Designing an antibody Fv against an Actinomycetes ester cyclase

Target ester cyclase: MSTQELRDFYLRYVELANKREFARMADFAHEEVVMNGTPVKMADMVAEFYKHVEAVPDLHWEIQDLVVEGDTIAARLVDTGTPVKEWNGLAPTGKSVSFTETAFYRVRDGKFKYMSYLMDTDSVRRQLAG

Starting antibody Fv: VH: QVQLQESGPGLVKPSETLSLTCTVSGFSVSSGLWHWVRQAPGKGLEWLGVISSSGVTFYNTPFTSRLTISVDTSKNQFSLKLSSVTAADTAVYYCARIEPPRSSHWGQGTLVTVSS VL: EIVLTQSPDFQSVTPKEKVTITCRASQSVGSNLHWYQQKPDQSPKLLIKHASTLASGIPSRFSGSGSGTDFTLTINSLEAEDAATYYCQQSNSLPYTFGQGTKLEIK

Folding the sequences together gives this model.
Amino acid sequence: MSTQELRDFYLRYVELANKREFARMADFAHEEVVMNGTPVKMADMVAEFYKHVEAVPDLHWEIQDLVVEGDTIAARLVDTGTPVKEWNGLAPTGKSVSFTETAFYRVRDGKFKYMSYLMDTDSVRRQLAG
Amino acid sequence: QVQLQESGPGLVKPSETLSLTCTVSGFSVSSGLWHWVRQAPGKGLEWLGVISSSGVTFYNTPFTSRLTISVDTSKNQFSLKLSSVTAADTAVYYCARIEPPRSSHWGQGTLVTVSS
Amino acid sequence: EIVLTQSPDFQSVTPKEKVTITCRASQSVGSNLHWYQQKPDQSPKLLIKHASTLASGIPSRFSGSGSGTDFTLTINSLEAEDAATYYCQQSNSLPYTFGQGTKLEIK
């Protein structure tokens, strides 16, 4: 895929998450992916997305930076939302949170094969405590 | 893009149940937070409660015994029921999608009059 | 419950003047304080989010400041279309609450 095709692919992936269209994840990821160094099934990845949006119903991913080189996508996002259930071990307060997420992806045969991400959960904890 | 429209009876008798529906278009109620707010004639805004797409609710304290908010994902709607109404419940009722970090979207409001 | 108290309740203002509206919270809300504008017979419209960030499409003559318990909405050069009622609203904790409102009229 060209650089522009990979950029468009990532924009569509983020849109899928924001629209909760997780049943279409097969358009973006292989049946098995390596997530943070561990093989996981796409079905388990989808289950984790559902857990996040159930706890944080208005969770929103907004791209801040997007870099593509070869088959690698690197993104920095700001994620926002209002937890209504326990999330990342933290009780809801009614407060909304805004935090940084960074991620690297490698694409093979037009779909994600490797994904590595980090969410700033320390910032979330400070926001919900204060 | 996101549009909300309140519907329901404009007149309700005292002691009966006020029932309103919010129809959402341009976005699915299967995600987000869905609010009801009211405004008595000539008065300020009063937050009533919220429901999540998964059915988690929170009601403002004065309404905990009378208020029910529900969501119907198949119709892309969420609803309000307020039991045992009095003249004090006469107000314009708004449905809203409120995401404080980003945006809010409000219906046009519907006046409900409680009168015998 | 967090009570929000606005000042003034009402203000009659000459066009082009600077208008200041305050909102005081009964306990700290951090930056989780928002401002709405409501014109007659209309639904509320978000003006300022998180104390100081302009909502999309809001003219730059509007600004917000403050944190914790004391917040200010400023209209730097009042225009005729700014005649409305203004509400602060907190999202620090449930139940969410609104201030009592500040009505601005044009002299």

Antibody residues are marked heavy or light, and all others belong to the target. Numbering runs sequentially along each chain. At the start, the heavy chain meets loop residues Arg20, Pro57, Asp58, Thr82, Val84, Lys85 and Ser96, along with strand residues His60 and Thr80. The light chain meets the loop at Gly94 and Lys95. All structures and changes in binding here are computed, not measured in the lab. Each variant is compared with its parent, the best design up to that point.

1. In CDR-L3, light Ser93 grazes Thr93 and light Leu94 rests on Gly94. What follows from making light S93K and L94F together? The pair is predicted to strengthen binding, and this variant becomes the parent. Light Lys93 lies against Lys95, while light Phe94 contacts Thr82 and Gly94 and forms a backbone hydrogen bond with the latter. Heavy Phe58 and light Ser91 gain contacts, though heavy-chain contacts with Arg20, Pro57 and Thr82 loosen. The ring may cover the exposed glycine backbone well, but neither edit can be credited alone.

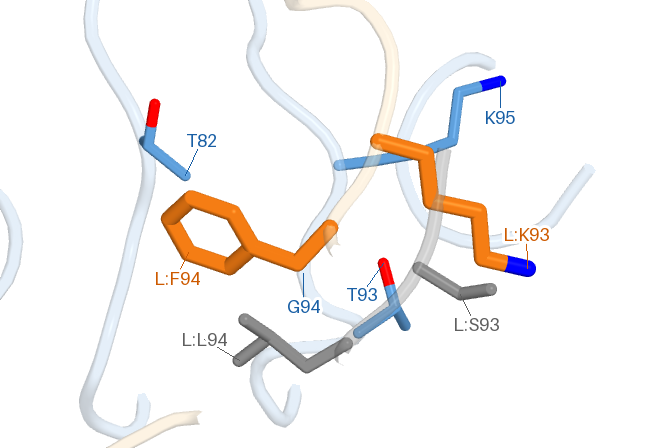
Light S93K and L94F are shown with Thr82, Thr93, Gly94 and Lys95, with old side chains gray, new ones orange and target residues blue. Here and below, any dashes link polar atoms that lie close in one sampled model; the discussion ignores those that don't recur across predictions.

2. Light Phe94 now sits against Thr82 and Gly94. How does a different ring, light F94H, compare? The modelled interface deteriorates sharply, and the parent stays. The variant cannot be placed reliably, so there are no contacts to interpret. Histidine may be too polar for a spot that accepts leucine and phenylalanine.

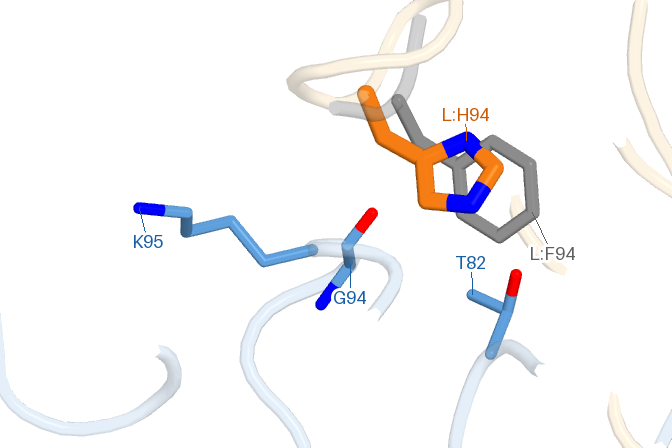
Light F94H is laid onto the parent's pose beside Thr82, Gly94 and Lys95.

3. Heavy Ser52 in CDR-H2 only brushes Pro57 and Val84. What does heavy S52M do? It is expected to reduce affinity greatly and is dropped. No dependable binding arrangement emerges, so it is only a guess that the long side chain lacks room.

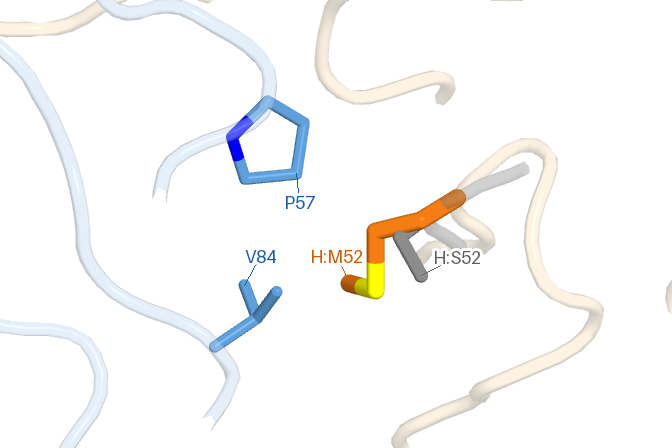
Heavy S52M is shown with Pro57 and Val84.

4. Heavy Leu33 in CDR-H1 lies against Pro57 and Asp58. How does heavy L33M fare? It is predicted to weaken binding, so leucine stays. Methionine keeps both contacts and adds Val84, which leaves the loss unexplained. Perhaps branched, less flexible leucine fits this surface better.

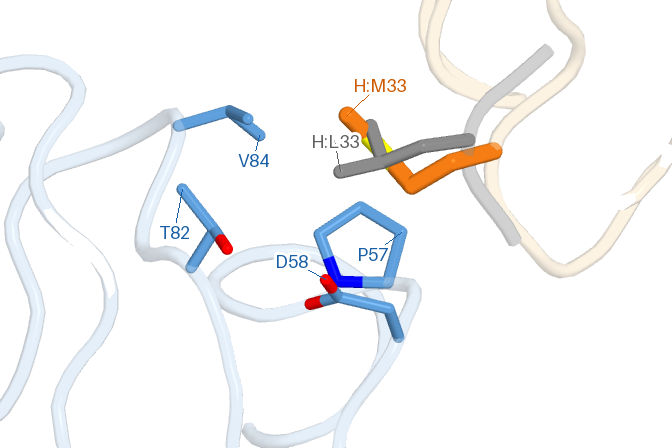
Heavy L33M is shown among Pro57, Asp58, Thr82 and Val84.

5. Light Tyr96 in CDR-L3 makes only glancing contact with Thr82 in this parent. What is the effect of light Y96D? The edit is predicted to be very harmful and is discarded. The variant's placement is uncertain. Replacing a large ring with a short, charged group may remove support from the loop or put a charge where water cannot easily reach it.

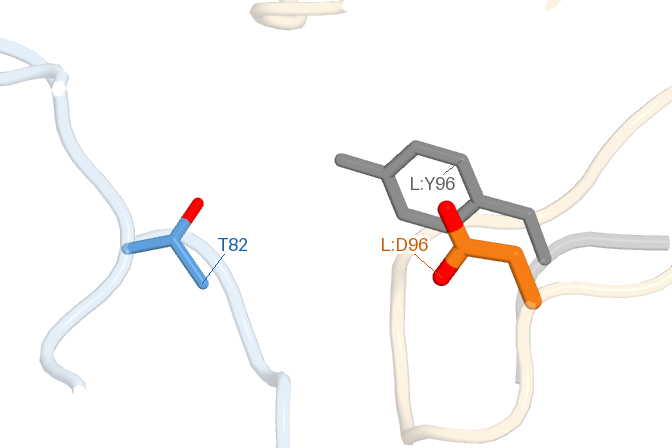
Light Y96D is shown beside Thr82.

6. Light Asn32 in CDR-L1 just reaches Ser96. What happens with light N32F? Predicted binding is essentially unchanged, and the parent is retained. The ring spreads across Thr80, Ser96, Val97 and Ser98, while heavy Glu99 gains Asp58 and heavy Arg102 gains Asn18. Extra contacts evidently need not make a better design.

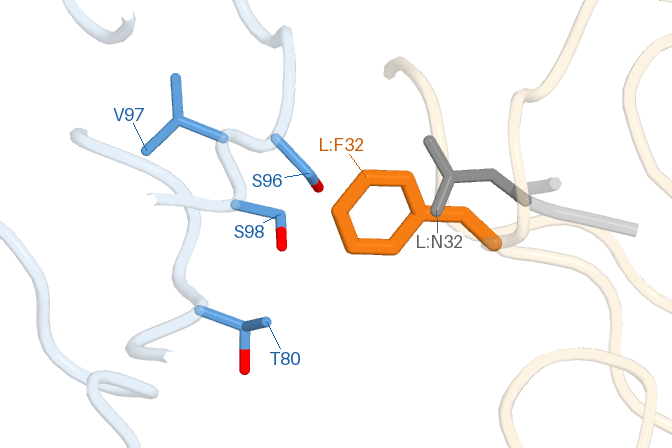
Light N32F is shown with Thr80, Ser96, Val97 and Ser98.

7. Heavy Arg102 in CDR-H3 leans on His60 and hydrogen-bonds to it. Where does heavy R102S lead? It is expected to reduce affinity, so arginine remains. Serine scarcely reaches His60, although heavy Glu99 gains contact with Asp58. Arginine's length probably lets it span the gap to this strand.

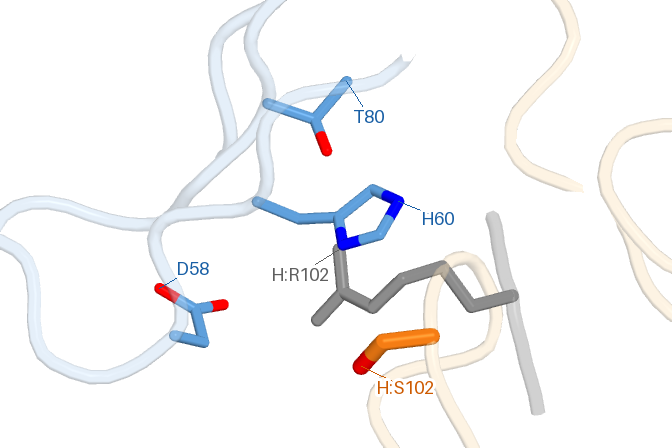
Heavy R102S is shown with Asp58, His60 and Thr80.

8. Heavy Ser30 in CDR-H1 has no consistent contact with the target. What comes of heavy S30F? The modelled interface improves, and the edit is carried forward. The ring meets Arg20 and Tyr50, heavy Ser31 regains Arg20, and heavy Leu33 picks up Thr82 and Val84. Meanwhile, light-chain hydrogen bonds to Ser96 disappear, as does the contact of heavy Phe58 with Gly94. The benefit may come from the ring itself or from a reseating of CDR-H1.

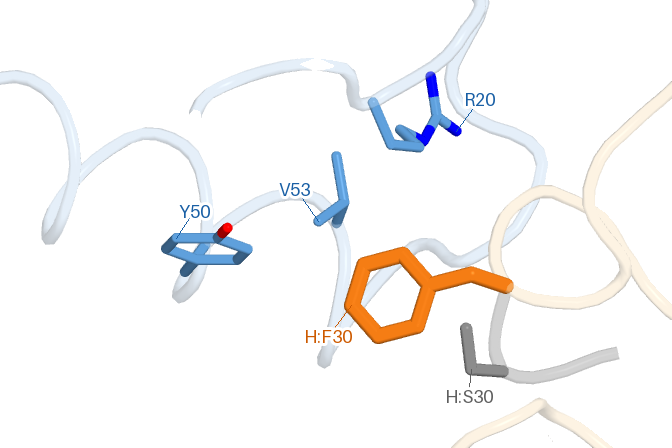
Heavy S30F is shown with Arg20, Tyr50 and Val53.

9. Light Asn92 in CDR-L3 skims Thr93, Gly94 and Lys95. How does light N92Y compare? It is predicted to be harmless but brings no clear gain, and it is not kept. Tyrosine settles against Lys95, a contact that seems to add little.

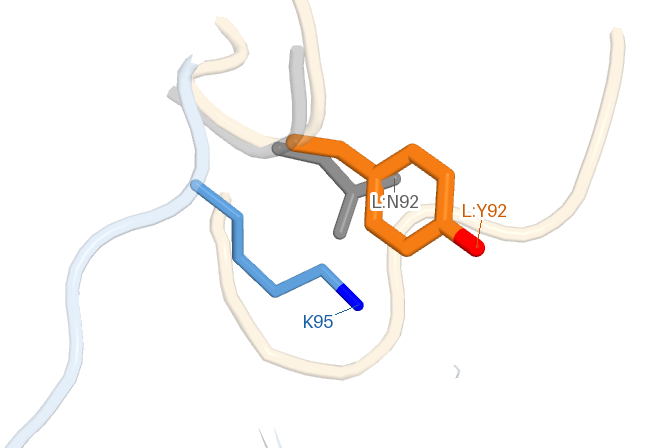
Light N92Y is shown beside Lys95.

10. Heavy Glu99 in CDR-H3 lightly touches Asp58, while light Tyr96 now rests on Gly94 and hydrogen-bonds to its backbone. What do heavy E99D and light Y96L do together? They are predicted to weaken binding, and both are dropped. Heavy Asp99 puts its negative charge near that of Asp58, and light Leu96 makes no lasting target contact. Repulsion, the lost tyrosine contacts or both could be responsible.

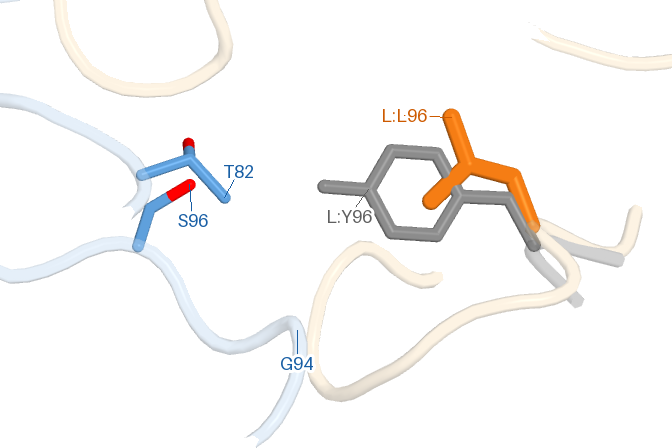
Light Y96L is shown with Thr82, Gly94 and Ser96.

11. Heavy Pro101 in CDR-H3 sits on Thr80 and Ser96. What does heavy P101R bring? It is expected to enhance affinity greatly, giving a new parent. Arginine keeps both contacts, extends along Val97 and Ser98, and hydrogen-bonds to Gln127 in a helix. Heavy Pro100 also meets Ser96. The long side chain probably suits this spot because its stem can follow the strand while its polar tip reaches a partner.

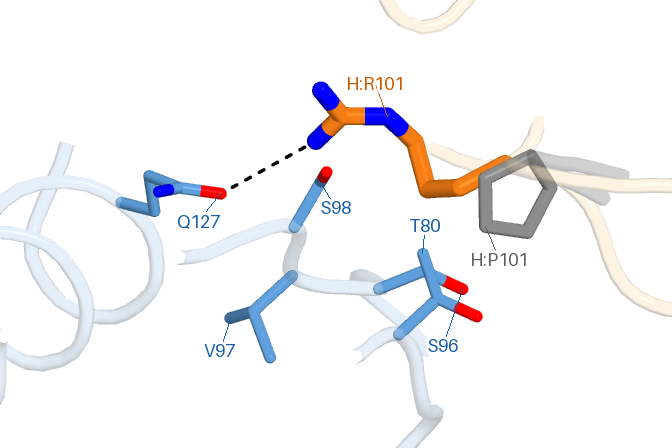
Heavy P101R is shown with Thr80, Ser96, Val97, Ser98 and Gln127.

12. Heavy Ser31 in CDR-H1 contacts Arg20. How does the design respond to heavy S31Y? The modelled interface deteriorates badly, so serine stays. Tyrosine keeps Arg20 and adds Val53, so the contacts do not account for the result. Its bulk may strain the loop's fit.

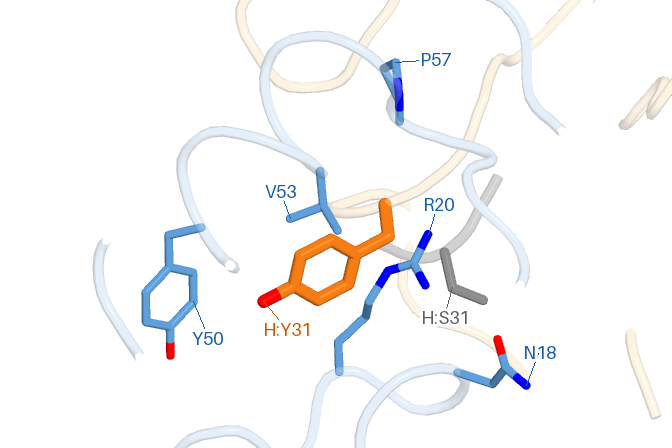
Heavy S31Y is shown with Asn18, Arg20, Tyr50, Val53 and Pro57.

13. Heavy Ser52 rests against Pro57 in this parent. What results from heavy S52P? Binding is predicted to weaken greatly, and the edit is rejected. Proline contacts Val84 instead, and heavy Val56 loses Val84 and Lys85. Heavy Glu99 also nears the like-charged Asp58, while light Lys93 gains Thr93. Proline may distort CDR-H2. Together with the methionine result, this suggests that the position needs a small, adaptable, perhaps polar residue.

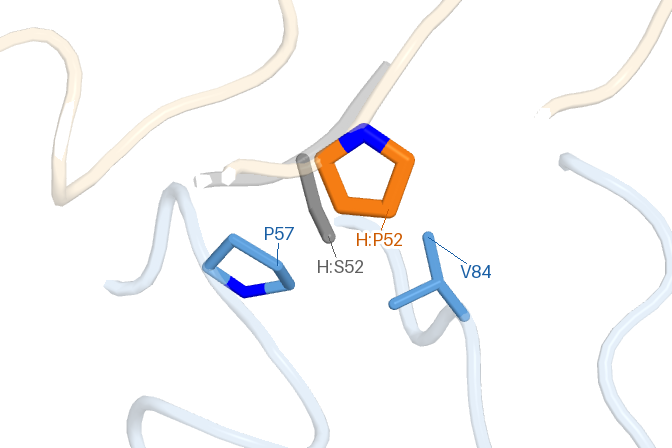
Heavy S52P is shown with Pro57 and Val84.

14. Heavy Phe30 by now only grazes Arg20 and Pro57. What does adding a hydroxyl through heavy F30Y do? Expected affinity stays about level, and phenylalanine is retained. Tyrosine makes the same faint contacts, suggesting that the hydroxyl has room but no useful partner.

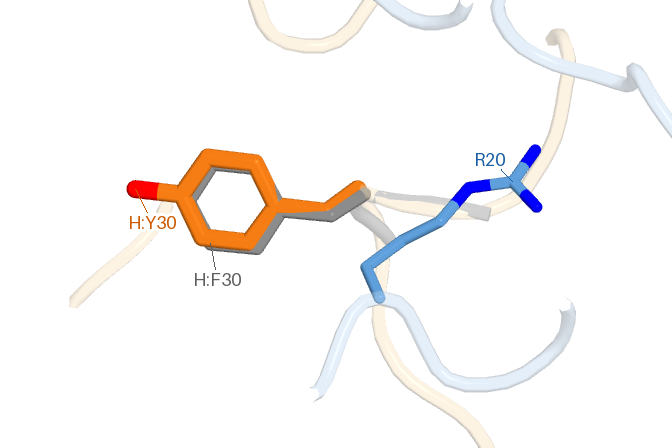
Heavy F30Y is shown beside Arg20.

15. Heavy Arg102 still lies against His60, now with heavy Arg101 as its neighbour. How does heavy R102S fare in this setting? It is predicted to be very harmful, more so than before, and the parent stands. Serine has no stable target contact, heavy Leu33 loses Asp58, and heavy Arg101 loses both its Ser96 contact and its hydrogen bond to Gln127. Heavy Arg102 therefore seems to help hold its neighbour in place.

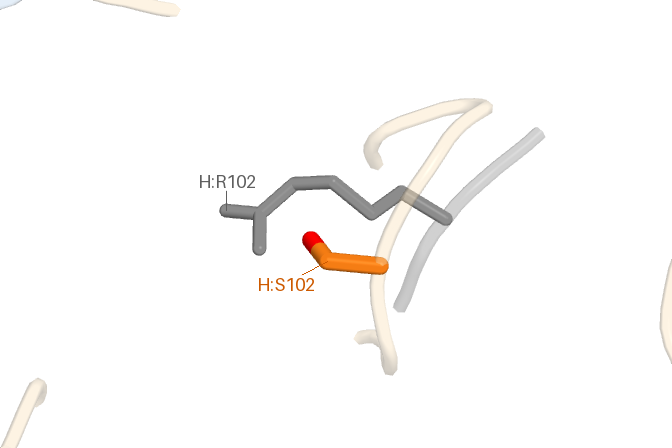
Heavy R102S is shown with the parent laid onto the variant's pose.

The best design is variant 11, which carries light S93K, light L94F, heavy S30F and heavy P101R. Its interface is modelled with confidence, and it is predicted to bind far better than the starting antibody.

Its sequence: VH: QVQLQESGPGLVKPSETLSLTCTVSGFSVFSGLWHWVRQAPGKGLEWLGVISSSGVTFYNTPFTSRLTISVDTSKNQFSLKLSSVTAADTAVYYCARIEPRRSSHWGQGTLVTVSS VL: EIVLTQSPDFQSVTPKEKVTITCRASQSVGSNLHWYQQKPDQSPKLLIKHASTLASGIPSRFSGSGSGTDFTLTINSLEAEDAATYYCQQSNKFPYTFGQGTKLEIK

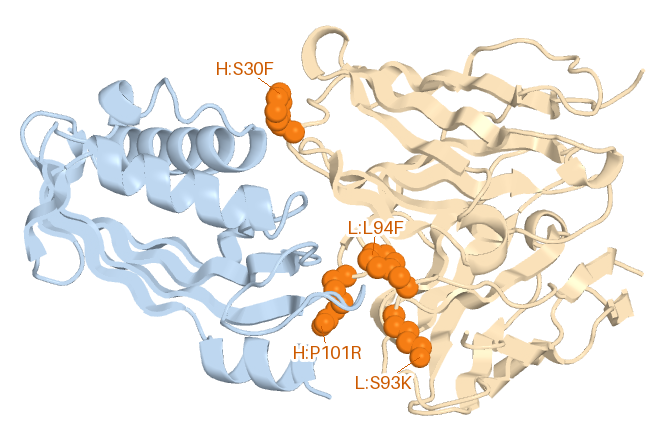
The whole final complex is shown with the target pale blue, the antibody pale orange and the side chains that differ from the start as orange spheres.

Against this target, the predictions favor arginine at both heavy 101 and heavy 102, the first running along Ser96 to Ser98 and reaching Gln127, the second resting on His60. They favor leucine over methionine at heavy 33, against Pro57, Asp58, Thr82 and Val84. Beside it, heavy Gly32 forms a backbone hydrogen bond with Pro57, while heavy Val56 and heavy Phe58 cover Val84. Either phenylalanine or tyrosine suits heavy 30, although its direct contacts end up faint.

On the light chain, the predictions favor a hydrophobic residue at 94 and tyrosine at 96, both engaging the backbone around Gly94. Light Lys93 and light Phe94 are supported as an improvement only as a pair.

The changes to avoid are bulk at heavy 31, methionine or proline at heavy 52, a short side chain at heavy 102, histidine at light 94 and aspartate at light 96. Bringing negative charge closer to Asp58 also deserves caution, though that effect is never isolated. Aromatic rings at light 32 and light 92 add contacts without a predicted gain.